User: The target is aminoglycoside 6'-N-acetyltransferase I from Actinomycetes: MANRLGKFVIRRARAEDLDALHAMQDAAGHPRWGGDALQSSGHRVVQVALLGGALVGAGKTHLHREPDGPAPAGHYLGGVVVHPRFRRQGVGAGLTLARLDWIWERAESAYYFTNERNTASLRMHSRLGFAEIARRPSFHGVPADDPLSQLVLFRAAR

The starting design is a 63-residue minibinder: SKRREELIDEIERTIRYLIFIAENVEPQEEHFKDQGKSPGAVGEAFMRALKLLIKLIEELEKV

Modelled complex:
């Protein structure tokens, strides 16, 4: 389903988006996702943001099947990349809201974690209804940015 | 003594972090890509932690 946020349209990624996605990722200095990463399934979604037909952002989810201490099994917000010239124009928030809509059709909770020093992301997710439920040096095989900082685990309810 | 205890704790945490990175390279590479970090970010994190470990050991020797 196409989702419109201001001038941007958000929809599920298609295989034909791969070249445009890679060009946008190159412009952002972001590593390219592999072609299989564009496939949505019952366990994850990949979405793209378009402005006038041009791909300007992408976001995906990730399903963790097993808990890891205080980090539940469930649907997590995964990677987001936004073209540098379109940052701070709502694309990132739109991709987050669209991924949450997908998760709400499948679960009552959505999760997200990032380093405690990423205050901009923490603030944005708080405004979208996420609340901190734990801090730890690692979650689900992913460590904090350095040995002496922690990841912050967020949860939002439907 | 408090400083010594803090350094021992930080050394242990740094060693555990290094072991964690070594045991979980592939998931970390996917996570760093998702966060927009450059290729080689796992190796860079490992080297930063190793350099930190050396500094912590040097500080412990002074205490």
């Amino acid at each position: 389903m196409a989702n419109r946020l201001g001038k941007f349209v958000i929809r599920r990624a298609r295989a034909e988006d791969l070249d445009a996605l890679h060009a946008m990722q190159d412009a952002a200095g972001h590593p390219r996702w592999g072609g299989d990463a564009l496939q949505s399934s019952g366990h994850r979604v990949v979405q793209v943001a378009l402005l006038g037909g041009a791909l300007v952002g992408a976001g995906k989810t990730h399903l963790h099947r097993e808990p890891d201490g205080p980090a539940p099994a469930g649907h997590y917000l995964g990677g987001v990349v936004v073209h540098p010239r379109f940052r701070r124009q709502g694309v990132g928030a739109g991709l987050t809201l669209a991924r949450l809509d997908w998760i709400w059709e499948r679960a009552e909770s959505a999760y997200y974690f990032t380093n405690e020093r990423n205050t901009a992301s923490l603030r944005m997710h708080s405004r979208l209804g996420f609340a901190e439920i734990a801090r730890r040096p690692s979650f689900h095989g992913v460590p904090a940015d350095d040995p002496l900082s922690q990841l912050v685990l967020f949860r939002a309810a439907r | 003594s408090k400083r010594r205890e803090e350094l021992i704790d930080e050394i242990e945490r740094t060693i555990r972090y290094l072991i964690f990175i070594a045991e979980n390279v592939e998931p970390q590479e996917e996570h760093f890509k998702d966060q927009g970090k450059s290729p080689g970010a796992v190796g860079e994190a490992f080297m930063r932690a190793l350099k930190l470990l050396i500094k912590l050991i040097e500080e412990l020797e002074k205490v």

Where does it sit?

Expert: Its two helices lie against the target's loop residues Ser138 and His140 through Leu148. The site also includes a loop from His30 to Trp33, and the strand residues Lys60, Gly78, Gly79 and Phe113. All structures and binding outcomes here are predictions, with no measurements behind them.

User: What does the first trial, F20L in helix 1, do?

Expert: It ranks about the same and is not kept. The binder's Phe20 covers the target's Ser138, Gly141, Val142 and Pro143, whereas the smaller leucine only grazes Ser138. The binder's Phe32 newly reaches Pro143, which may compensate.

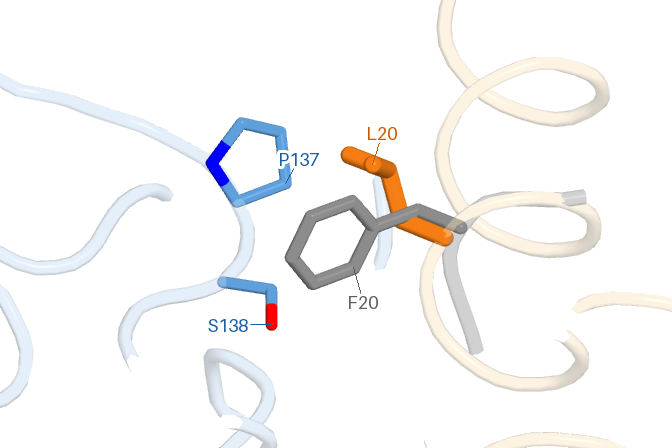
F20L near target Pro137 and Ser138, with the old binder laid onto the new pose; old side chains are gray, new ones orange and target residues blue. Here and below, any dashes link polar atoms that lie close in one sampled model; the text goes by what most predictions agree on, which may be fewer bonds.

User: What about D34P with A49M?

Expert: The pair ranks far worse, and its placement becomes uncertain. In helix 1, Asp34 forms a salt bridge with the target's Lys60; in helix 2, Ala49 rests against target Pro147. Proline removes the charge and may disturb the helix, while methionine may crowd the loop.

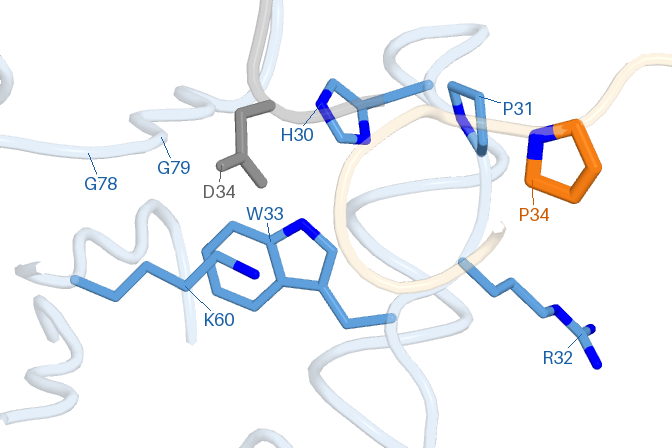
D34P laid onto the earlier pose, near target Trp33, Lys60, Gly78 and Gly79.

User: And R13Q with D34E?

Expert: A large loss is predicted, again without a reliable pose. Glutamine shortens the binder's Arg13, which lies against target Leu148. Glutamate keeps the charge facing Lys60 but is longer, so reach may matter, though either substitution could be responsible.

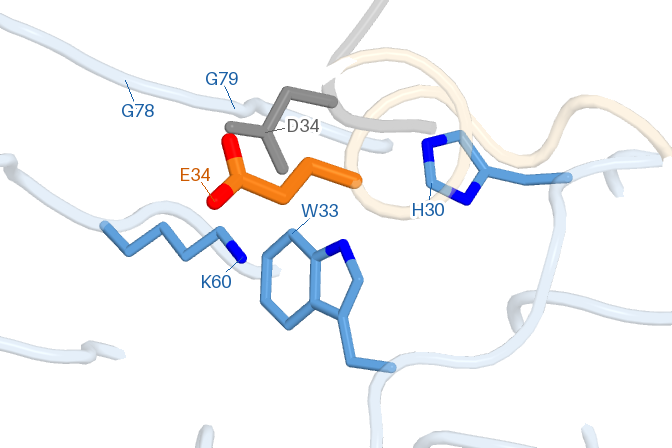
D34E laid onto the earlier pose, near target Lys60, Gly78 and Gly79.

User: How do Y17N and G36A fare?

Expert: They rank far lower, with no dependable placement. Tyr17 in helix 1 lies against the target's Pro143, Asp146 and Pro147 and hydrogen-bonds to the Ala144 backbone. Asparagine is probably too short to do both jobs. Alanine also adds bulk at the binder's loop residue Gly36, which skims target His30 and Pro31.

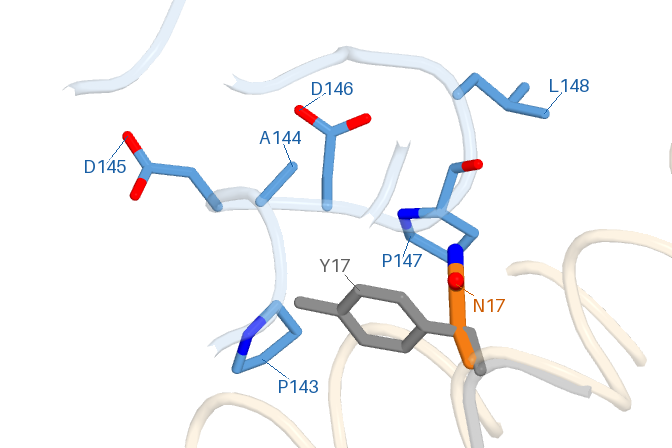
Y17N laid onto the earlier pose, beside target Pro143 through Leu148.

User: What happens with E10P and P27M?

Expert: They are predicted to weaken binding, and the pose is uncertain. Both are in helix 1, where Glu10 leans on target Leu148 and Pro27 brushes target Gly141. A new proline, lacking a backbone amide hydrogen, could disrupt the helix, though methionine's part is unknown.

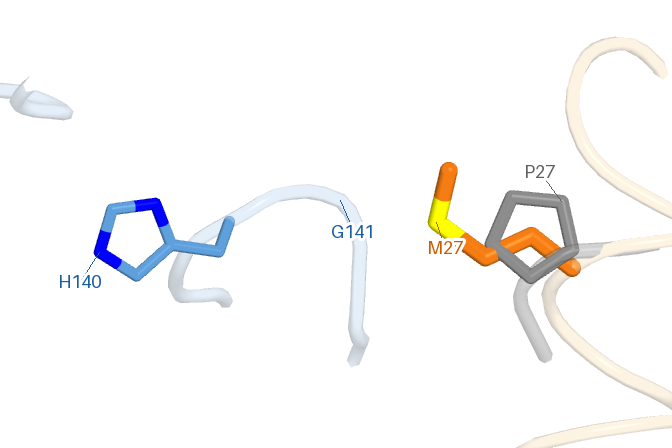
P27M near target His140 and Gly141.

User: And E10K with K33L?

Expert: This ranks better and becomes the best design so far. The binder's Lys10 keeps the contact with target Leu148. Its Lys33 only brushed target Trp33, whereas Leu33 settles against target Pro31. That nonpolar contact may help, as may a positive charge near an aspartate-bearing loop, but the trial cannot separate them.

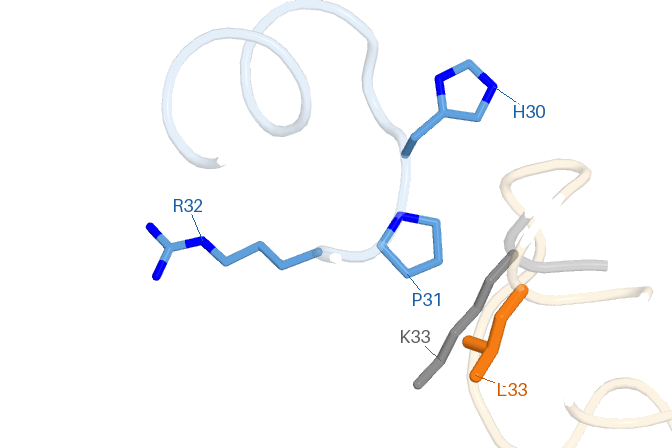
K33L beside target His30, Pro31 and Arg32.

User: What do D34W and Q35S do to that design?

Expert: They bring a large predicted loss and leave the placement in doubt. The binder's Asp34 pairs with target Lys60 and fits against Gly79, a spot that probably suits bulky, uncharged tryptophan poorly. Serine shortens the binder's Gln35, which has only a glancing contact with target His30.

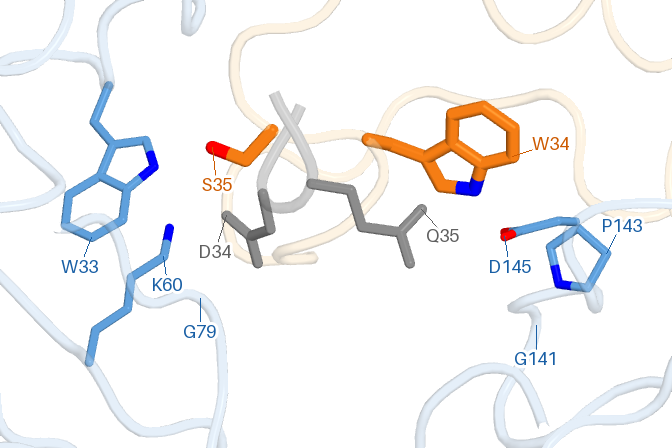
D34W and Q35S laid onto the earlier pose, with target residues including Trp33, Lys60 and Gly79.

User: How about Y17W with G36D?

Expert: The variant ranks far worse, and no trustworthy pose emerges. The binder's Tyr17 now hydrogen-bonds to the backbones of target Ala144 and Asp145; tryptophan stays aromatic but is larger and lacks the hydroxyl. Replacing Gly36, close to target Gly29 through Pro31, could also strain the binder's loop.

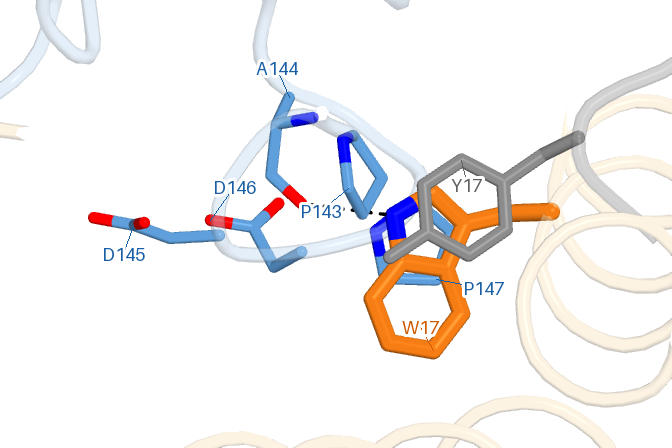
Y17W beside target Pro143 through Pro147.

User: What does A45R do in helix 2?

Expert: It is predicted to strengthen binding and is carried forward. Alanine makes no lasting contact, but the long, positive arginine forms a salt bridge with target Asp145. The binder's Tyr17 also gains contact with target Ala144 and a hydrogen bond to the Asp146 backbone, while the backbone of its Leu33 bonds to target Trp33. This lone substitution earns the credit, plausibly through charge pairing.

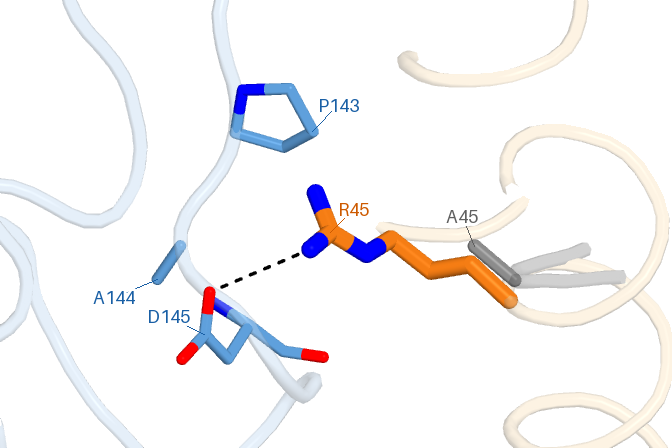
A45R beside target Pro143, Ala144 and Asp145.

User: And K10M with R13Y?

Expert: These rank far lower than the best design so far, with an unreliable pose. The binder's Lys10 and Arg13 both lie against target Leu148, and Arg13 hydrogen-bonds to its backbone. Losing that bond, or these positive charges near an acidic loop, may explain the result.

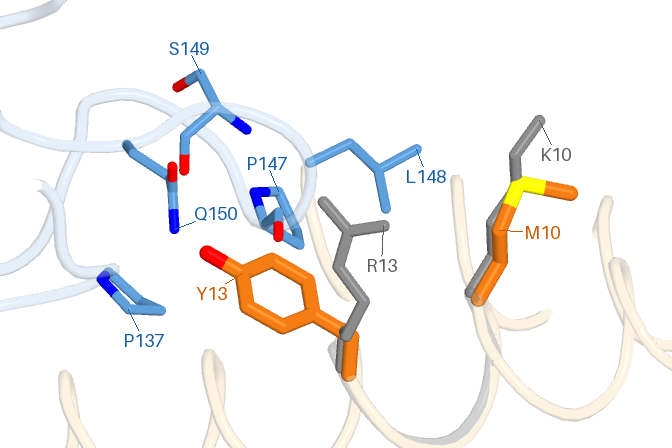
R13Y and K10M laid onto the earlier pose, near target Pro147, Leu148, Ser149 and Gln150.

User: What comes of F32A with L52F?

Expert: A predicted gain, and both are kept. Binder position 32, in helix 1, has no consistent target contact before or after. In helix 2, Leu52 touches target Pro147, while the larger Phe52 spans Pro147 and Leu148. That nonpolar coverage is a plausible cause, though not isolated. The gain comes despite losing the salt bridge from binder Arg45 and the contact of binder Ala49 with Pro147.

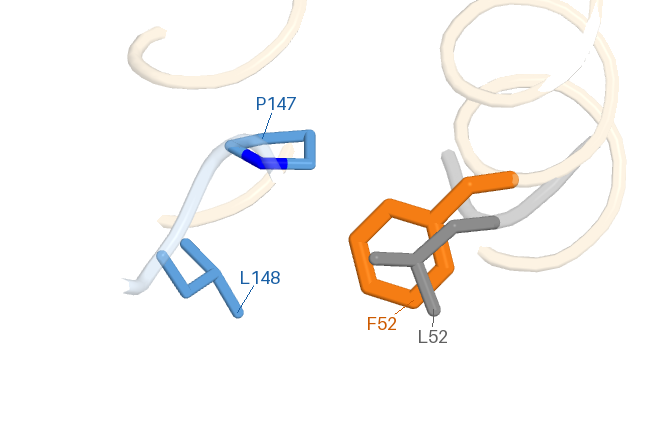
L52F beside target Pro147 and Leu148.

User: How do L33F and R48Q compare?

Expert: They rank far worse. The binder's Leu33 makes a backbone hydrogen bond to target Trp33, which Phe33 merely grazes. Arg48 in helix 2 bonds to the target's Asp145 backbone, whereas the shorter, neutral glutamine finds no stable partner. The Arg45 salt bridge returns but evidently cannot compensate.

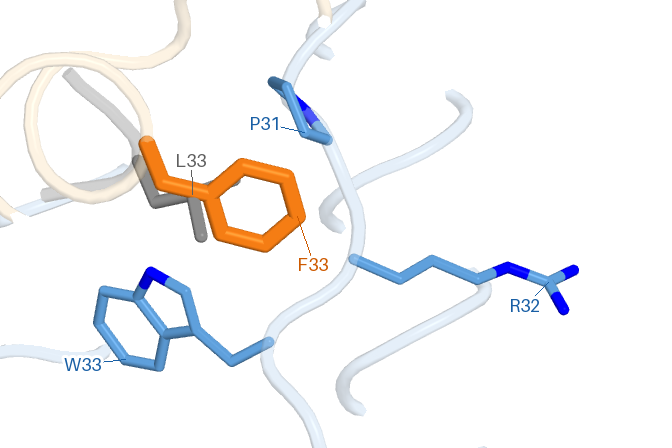
L33F beside target Pro31, Arg32 and Trp33.

User: And Q28R with R48I?

Expert: The predicted loss is large. Gln28 in helix 1 rests on target Pro143 and Arg48 bonds to the Asp145 backbone, but neither replacement holds a contact. The binder's Pro27 also leaves target Gly141, and its Phe52 leaves Pro147. New contacts, from binder Lys37 to Asp145 and Ala49 to Pro147, apparently fall short.

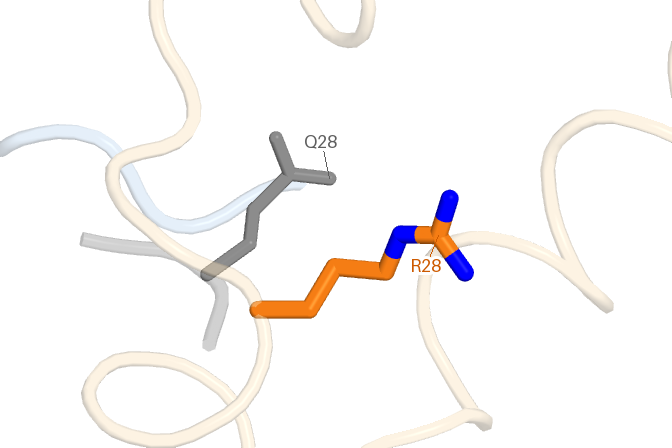
Q28R with the old binder laid onto the new pose and no target residue near enough to draw.

User: What about P27V with H31Y?

Expert: This pair ranks higher and becomes the best design so far. Both helix 1 positions keep their target partners: Gly141 for Val27, and Phe113 and Val142 for Tyr31. Elsewhere, binder Asn24 leaves Gly141, but Gln28 gains a hydrogen bond to that glycine's backbone, and Arg45 and Arg48 form salt bridges with target Asp145 and Asp146, respectively. Removing proline may relax the helix, or tyrosine may suit its nonpolar neighbors better.

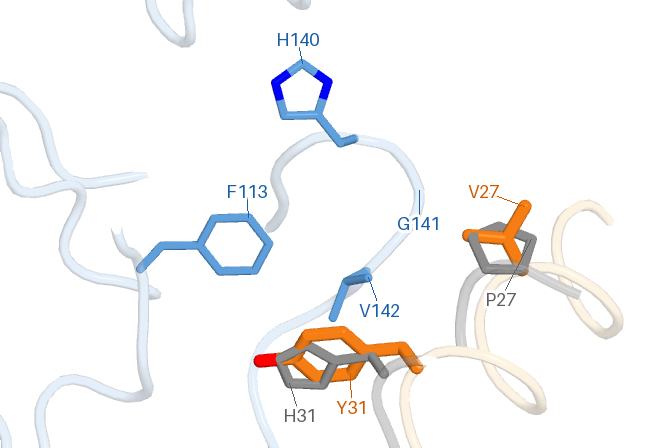
P27V and H31Y with target Phe113, His140, Gly141 and Val142.

User: What do D34Q and G36L do?

Expert: They are predicted to weaken binding greatly. The binder's Asp34 sits against target Lys60 and Gly78, with a salt bridge to Lys60 and a hydrogen bond to the Gly79 backbone. Neutral glutamine still touches Lys60 but trades those bonds for one to target His62. Leu36, like glycine, only skims target His30 and Pro31. The binder's Arg45 and Arg48 also lose their salt bridges, suggesting a wider shift.

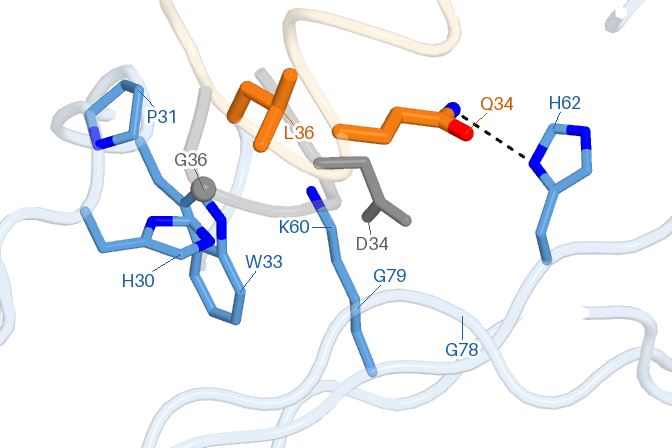
D34Q and G36L with target residues including His30, Pro31, Lys60, His62 and Gly79.

User: And F20M with Q28M?

Expert: The design ranks lower. The binder's Met20 keeps target Ser138 and Pro143 but gives up Gly141 and Val142. Met28 stays on Pro143 without glutamine's hydrogen bond to Gly141, and binder Arg48 loses its bonds to Asp145 and Asp146, although smaller gains appear elsewhere. Since leucine was tolerated earlier at position 20, the lost polar bonds may matter more than the ring.

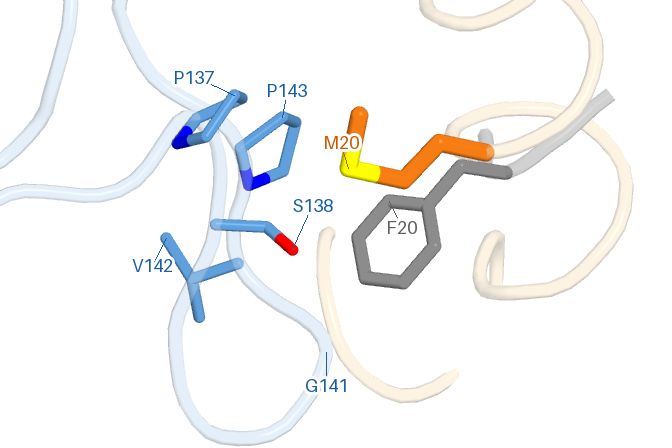
F20M with target Pro137, Ser138, Gly141, Val142 and Pro143.

User: Which design is best overall?

Expert: The one carrying E10K, P27V, H31Y, F32A, K33L, A45R and L52F. It ranks far better than the start, with a confidently predicted interface: SKRREELIDKIERTIRYLIFIAENVEVQEEYALDQGKSPGAVGERFMRALKFLIKLIEELEKV

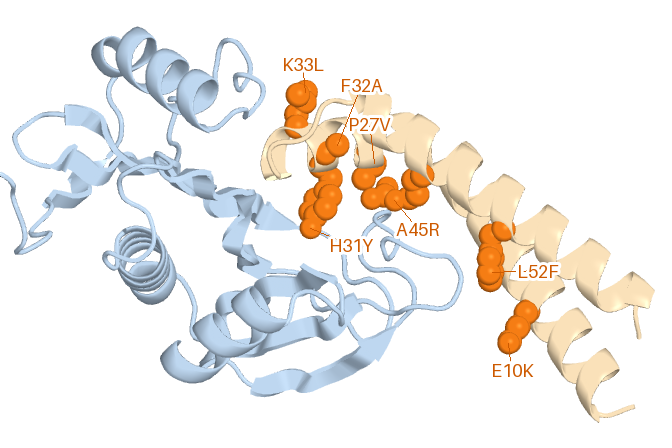
The final complex, with the target pale blue, the binder pale orange and side chains that differ from the start as orange spheres.

User: So what does this target want from a binder?

Expert: The predictions favor a close fit along the target's Gly141 to Leu148 loop. On the binder, that means Tyr17 for ring contacts and backbone hydrogen bonds, polar Gln28 by Gly141, and long, positive Arg45 and Arg48 facing Asp145 and Asp146. Lys10, Arg13 and aromatic Phe52 gather around target Leu148. Phe20, Val27 and Tyr31 supply nonpolar surface, though position 20 tolerates leucine. Across the site, they favor binder Leu33 against target Pro31 and short, acidic Asp34 against target Lys60.

They disfavor replacing the binder's Arg13, Tyr17, Gln28, Asp34, Gly36 or Arg48, even with similar residues where those are tried, and adding proline to helix 1. Those substitutions all come in pairs, so the case against any single one remains an inference.